The target is a YugN-like family protein from Paenibacillus. The site in question is a patch of strands and adjoining loops that mixes aromatic and charged side chains.

Target sequence: MIIENTGLNGLTSDLAHLDESAEKIGFVRWQWEYYRAVYDLKFEDRANHAEYFLRISTRAIEGKLESPHAVLQLETVFIGRATFPHGIEYESPVPQQILNAATQRLQELKKLLA

Starting design, a 68-residue minibinder: SLVEAIKRILRNRDILRSAGLYEDENGEFRIKIRLRSGEELVIRLTREQFEELREFKLALMDGYDPEQ

Every structure and outcome here is computed, and none rests on a measurement of binding. Each variant is made from the best design so far, called the reference, and compared with it.

What does E4R do at binder Glu4, a first-helix residue with no lasting target contact?

Prediction: Computed affinity rises, and this variant becomes the reference. Arg4 makes no steady contact either, so the contacts do not explain the gain.

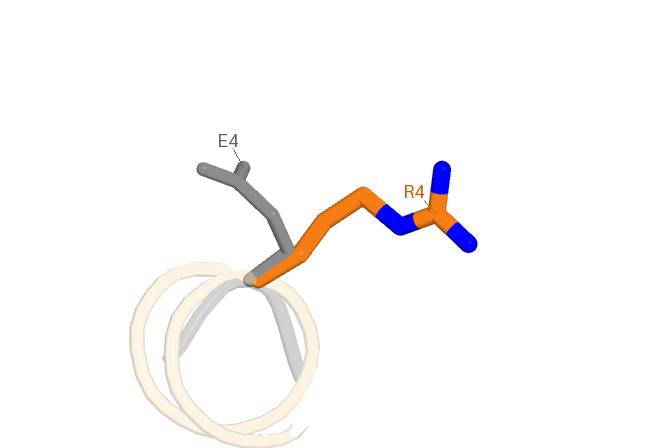
E4R, with the old side chain gray and the new one orange; target residues, blue in other close-ups, are too distant to appear. Here and below, any dashes link polar atoms that lie close in one sampled model; some don't hold up in repeat predictions, and the text doesn't count them.

How does G20D/L60D fare, when binder Gly20 grazes target Trp32, and binder Leu60 lies against target Trp30 and hydrogen-bonds through its backbone to Arg55?

Prediction: Modelled affinity falls sharply. Asp20 forms a salt bridge with target Arg29, but Asp60 only brushes target Gly87. The binder shifts, and its Ala19 loses backbone bonds to target Trp30 and Trp32. Disturbed strand pairing and lost hydrophobic contact are plausible causes, though the edits cannot be judged separately.

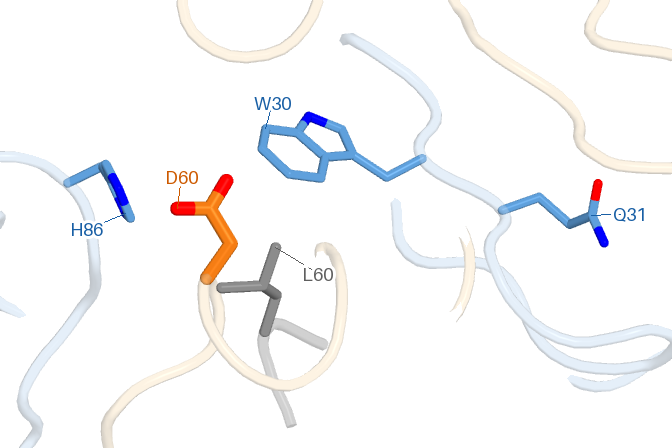
L60D with target Trp30, Gln31 and His86.

What follows M61L in the second helix, where binder Met61 touches target Gln31, Trp32, Arg36 and Val38, and its backbone bonds to Arg55?

Prediction: There is a large fall in expected affinity. Leu61 keeps the target's Gln31, Val38 and Arg55 but misses Trp32 and Arg36, and binder Leu60 comes off target Trp30. Leucine is also hydrophobic, so its shorter, branched shape is the likely problem.

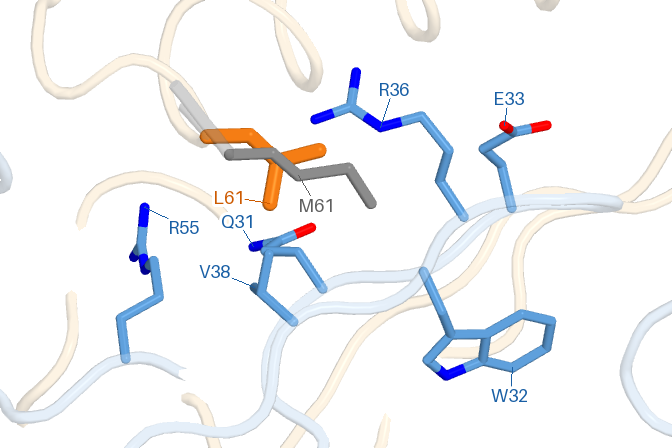
M61L among target Gln31, Trp32, Arg36, Val38 and Arg55.

Binder Arg11 rests against target His86. What is the effect of R11Q?

Prediction: Computed affinity is essentially unchanged, and the reference keeps arginine. Gln11 still lies against His86 and adds a hydrogen bond to it, suggesting that this contact needs no positive charge.

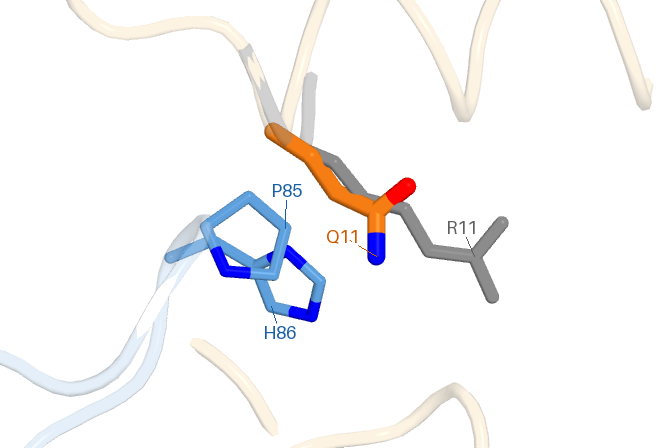
R11Q beside target Pro85 and His86.

What if M61W puts tryptophan where binder Met61 meets target Gln31, Trp32, Arg36 and Val38?

Prediction: Expected affinity falls steeply, and the binder cannot be placed reliably. The rigid indole may be too bulky for a space that flexible methionine fits.

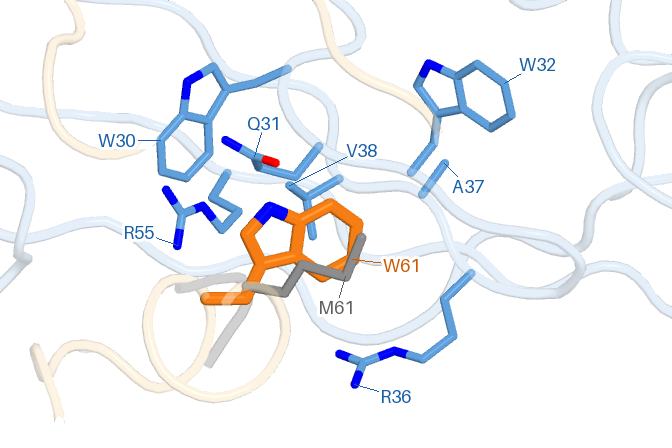
M61W laid onto the reference pose, with target Gln31, Trp32, Arg36 and Val38.

In the binder's first strand, Ala19 pairs its backbone with target Trp30 and Trp32. What comes of A19F?

Prediction: Modelled affinity falls. Phe19 keeps the pairing and adds contact with target Trp30 and Gln31, but the binder moves, and its Arg13 leaves target Trp30 and Phe53. Making room for the ring apparently costs packing elsewhere.

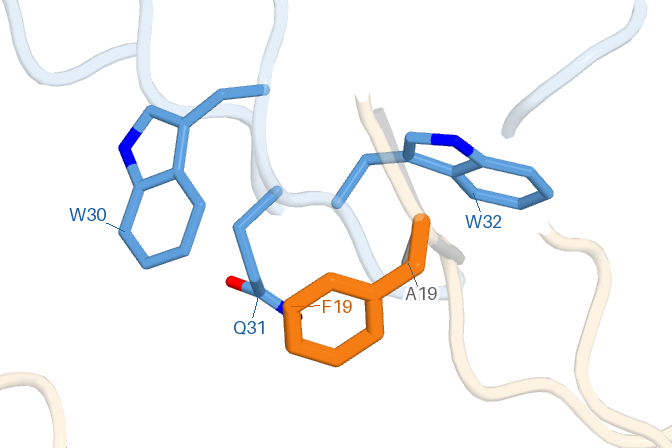
A19F with target Trp30, Gln31 and Trp32.

How about R13I, at a binder loop arginine that touches target Trp30 and Phe53, forms a salt bridge with Asp40 and sits near the like-charged Arg55?

Prediction: This edit brings a large fall in computed affinity. Ile13 retains both aromatic contacts but cannot form the salt bridge, and binder Arg11, Ser18 and Lys32 also lose contacts. Hydrophobic packing alone seems unable to replace arginine's reach and polar tip.

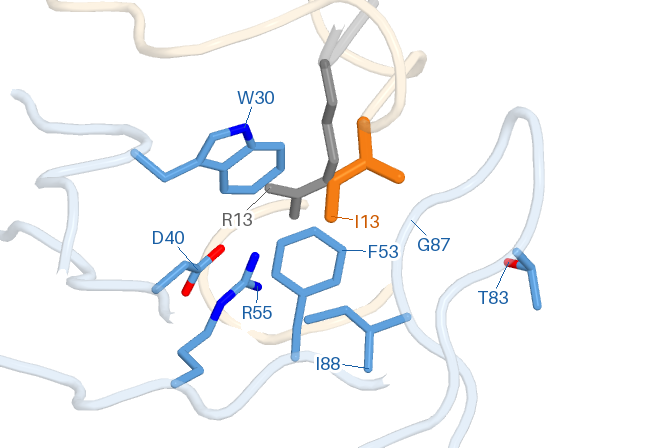
R13I among target Trp30, Asp40, Phe53 and Arg55.

What happens with D65S, given that binder Asp65 sits in a loop against target His86?

Prediction: Expected affinity falls far below that of the reference, and no dependable binding arrangement emerges. Aspartate may steady the loop or its contact with the histidine, but the cause remains uncertain.

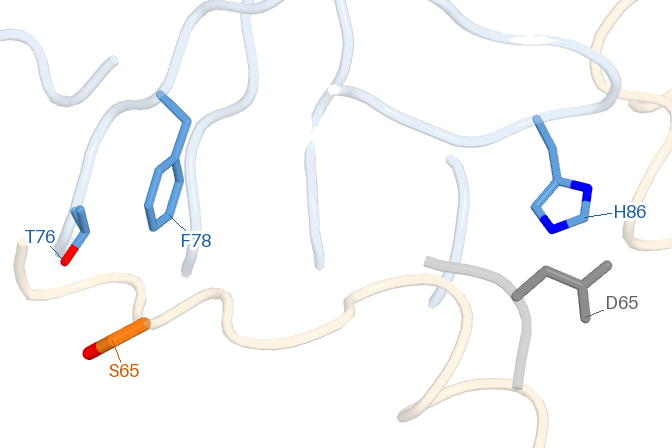
D65S laid onto the reference pose, with target Thr76, Phe78 and His86.

What does A19K do at binder Ala19, the backbone partner of target Trp30 and Trp32?

Prediction: The result is a fall in modelled affinity. Lys19 touches Trp32 and has a backbone bond to it, but the Trp30 pairing is gone, as are hydrogen bonds from binder Ser18 and Lys57. Taken with the phenylalanine variant, this suggests that the strand fits best with a small residue here.

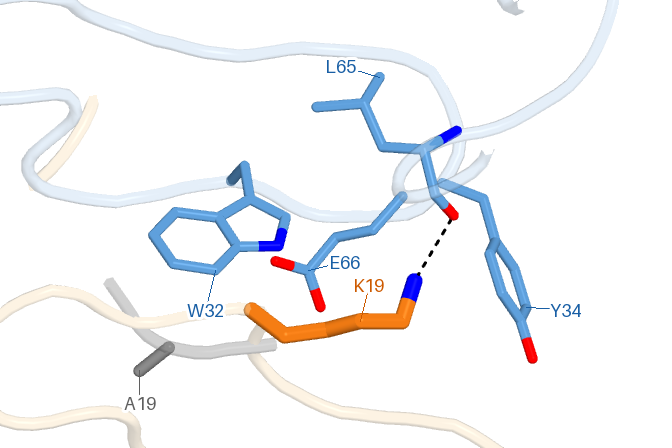
A19K, with the old binder laid onto the new pose, near target Trp32, Tyr34, Leu65 and Glu66.

Neither Asn12 nor Phe50 of the binder holds a steady target contact. Where does N12D/F50A lead?

Prediction: Computed affinity rises sharply, and both edits join E4R in the reference. Asp12 only skims target His86, and Ala50 target Tyr34, while binder Arg13, Leu21 and Arg54 gain packing against target His86, Tyr34 and Glu33, respectively. The benefit may come from better seating of these neighbours, and neither edit can be credited alone.

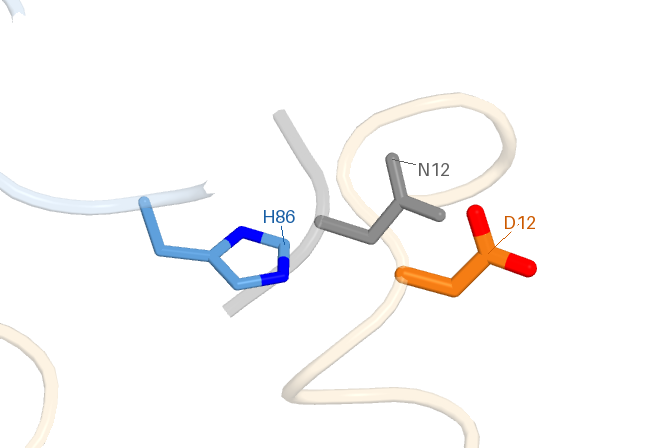
N12D beside target His86.

How does R11L turn out, now that binder Arg11 hydrogen-bonds through its backbone to target His86?

Prediction: Expected affinity falls heavily, leaving no trustworthy model of the complex. Since glutamine is tolerated in an earlier reference, leucine's branching or lack of polarity is a likelier cause than the missing charge.

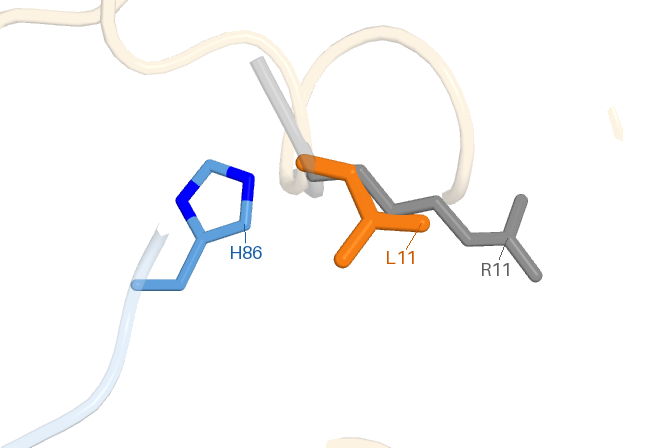
R11L laid onto the reference pose, beside target His86.

Binder Met61 currently nestles against target Gln31 and Val38. What does M61Y bring?

Prediction: It brings a steep fall in modelled affinity. Tyr61 touches target Val38 and Arg55 but loses Gln31. Binder Arg13 gives up target Trp30 and gains Glu51 and Phe84. As with tryptophan, a rigid ring probably fits this space poorly.

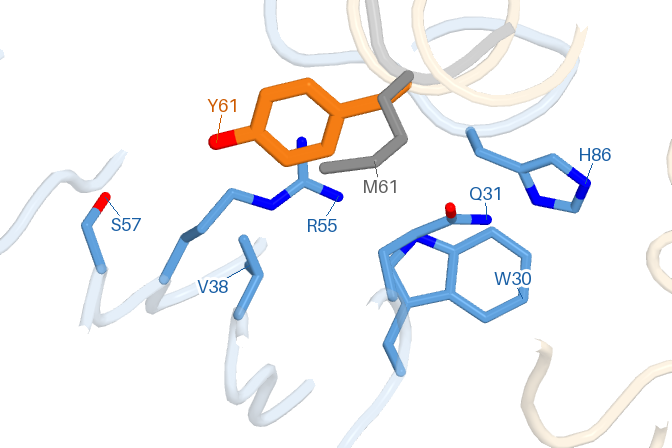
M61Y among target Trp30, Gln31, Val38 and Arg55.

What of F29W, which enlarges the binder's second-strand ring that lies against target Tyr34?

Prediction: Computed affinity falls by a wide margin. Trp29 has no lasting target contact, the binder shifts, and its Ala19 no longer pairs with target Trp30 and Trp32. The larger ring may not fit where phenylalanine sits.

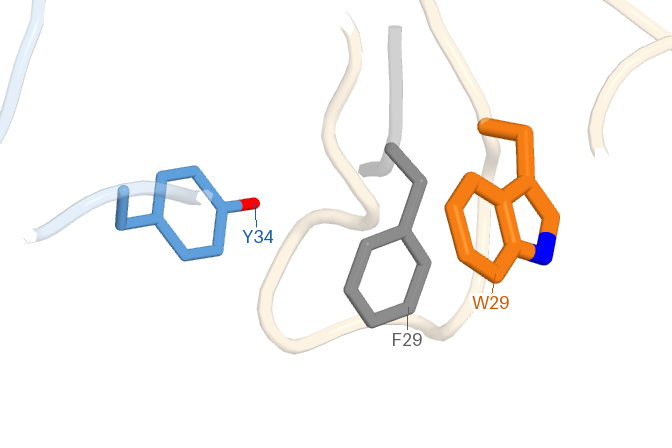
F29W beside target Tyr34.

Binder Lys57 hydrogen-bonds to target Gln31 and the backbone of Trp32. How does K57I compare?

Prediction: Modelled affinity rises, and the edit is carried forward. Ile57 gives up those bonds and leans on Trp32, while binder Leu21 gains a backbone hydrogen bond to the same tryptophan. Nonpolar contact may serve better here than bonds that require a charged lysine to shed water.

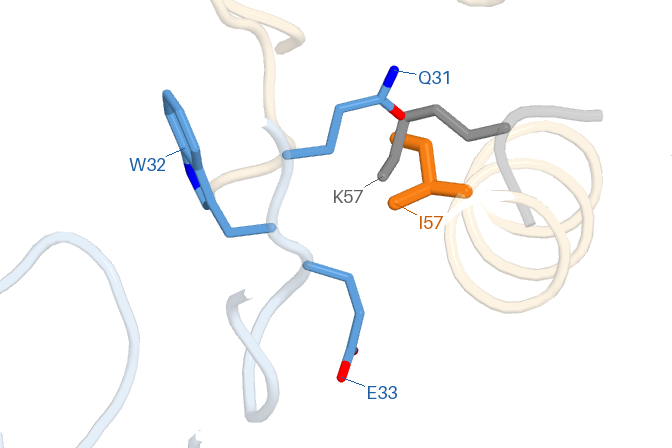
K57I with target Gln31, Trp32 and Glu33.

What results from G20I/G63Y, where binder Gly20 lightly touches target Trp32, and binder Gly63 just reaches target Arg55, Gly87 and Ile88?

Prediction: Expected affinity falls greatly, and the binder's placement becomes uncertain. Glycine allows close approach and unusual backbone angles, which either bulky replacement could prevent. Their effects cannot be separated.

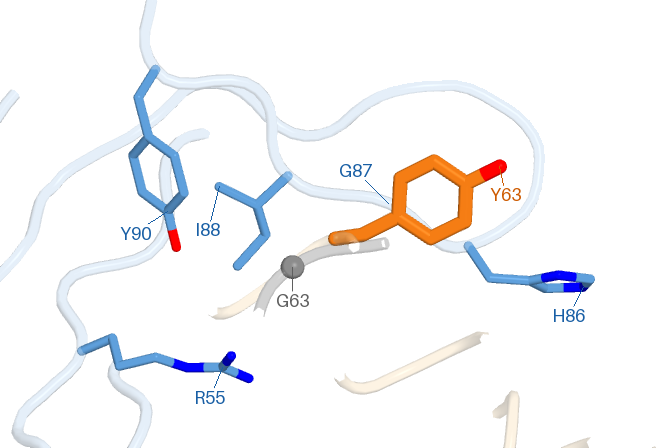
G63Y near target Arg55, His86, Gly87, Ile88 and Tyr90.

What does L60H change, with binder Leu60 against target Trp30 and its backbone bonded to Arg55?

Prediction: A large fall in computed affinity follows. His60 still touches Trp30, but the Arg55 bond disappears, the binder moves, and its Leu10 loses a backbone bond to target Gln31. A flat, polar ring probably seats the helix less well than leucine does.

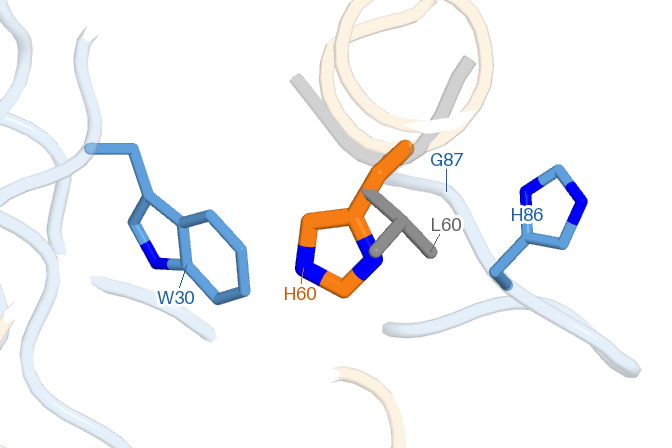
L60H, with the old binder laid onto the new pose, near target Trp30, His86 and Gly87.

The best design overall carries E4R/N12D/F50A/K57I. Its predicted affinity is far above that of the starting design, and its interface is modelled with confidence.

Final sequence: SLVRAIKRILRDRDILRSAGLYEDENGEFRIKIRLRSGEELVIRLTREQAEELREFILALMDGYDPEQ

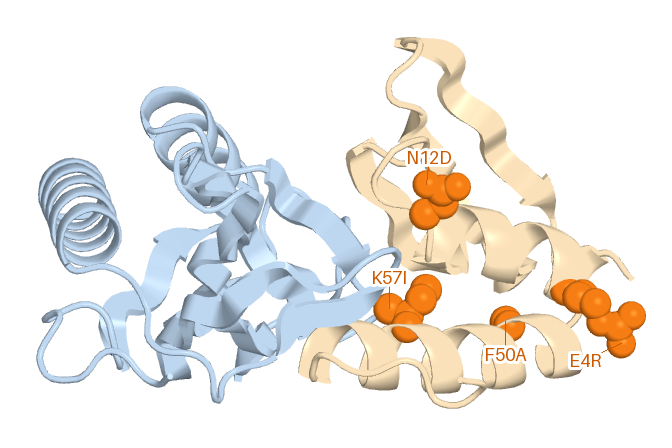
The final complex, with the target pale blue, the binder pale orange and side chains that differ from the start as orange spheres.

What does this target want from a binder?

The predictions favor a binder strand that pairs with target Trp30 and Trp32 through the backbones of positions 19 and 21, with a small alanine at 19. Alongside it, they favor a helix with nonpolar, nonaromatic side chains: Ile57 on target Trp32, Leu60 on target Trp30, and flexible Met61 reaching target Gln31, Arg36, Ala37 and Val38. Binder Phe29 suits target Tyr34. Near target His86, they favor a long polar residue at binder position 11, arginine at 13 and aspartate at 65. Asp12 and Ala50 help as a pair, and Arg4 helps without steady contact.

Salt bridges join binder Glu23, Lys32, Arg54 and Asp62 to target Lys64, Glu66, Glu33 and Arg36, respectively, although no variant tests them directly.

In the binder, the predictions disfavor leucine or aromatic rings at 61, polar replacements at 60, larger side chains at 19 or 29, and branched hydrophobic residues at 11 or 13. Keeping Gly20 and Gly63 also looks prudent, though that evidence comes only from paired edits.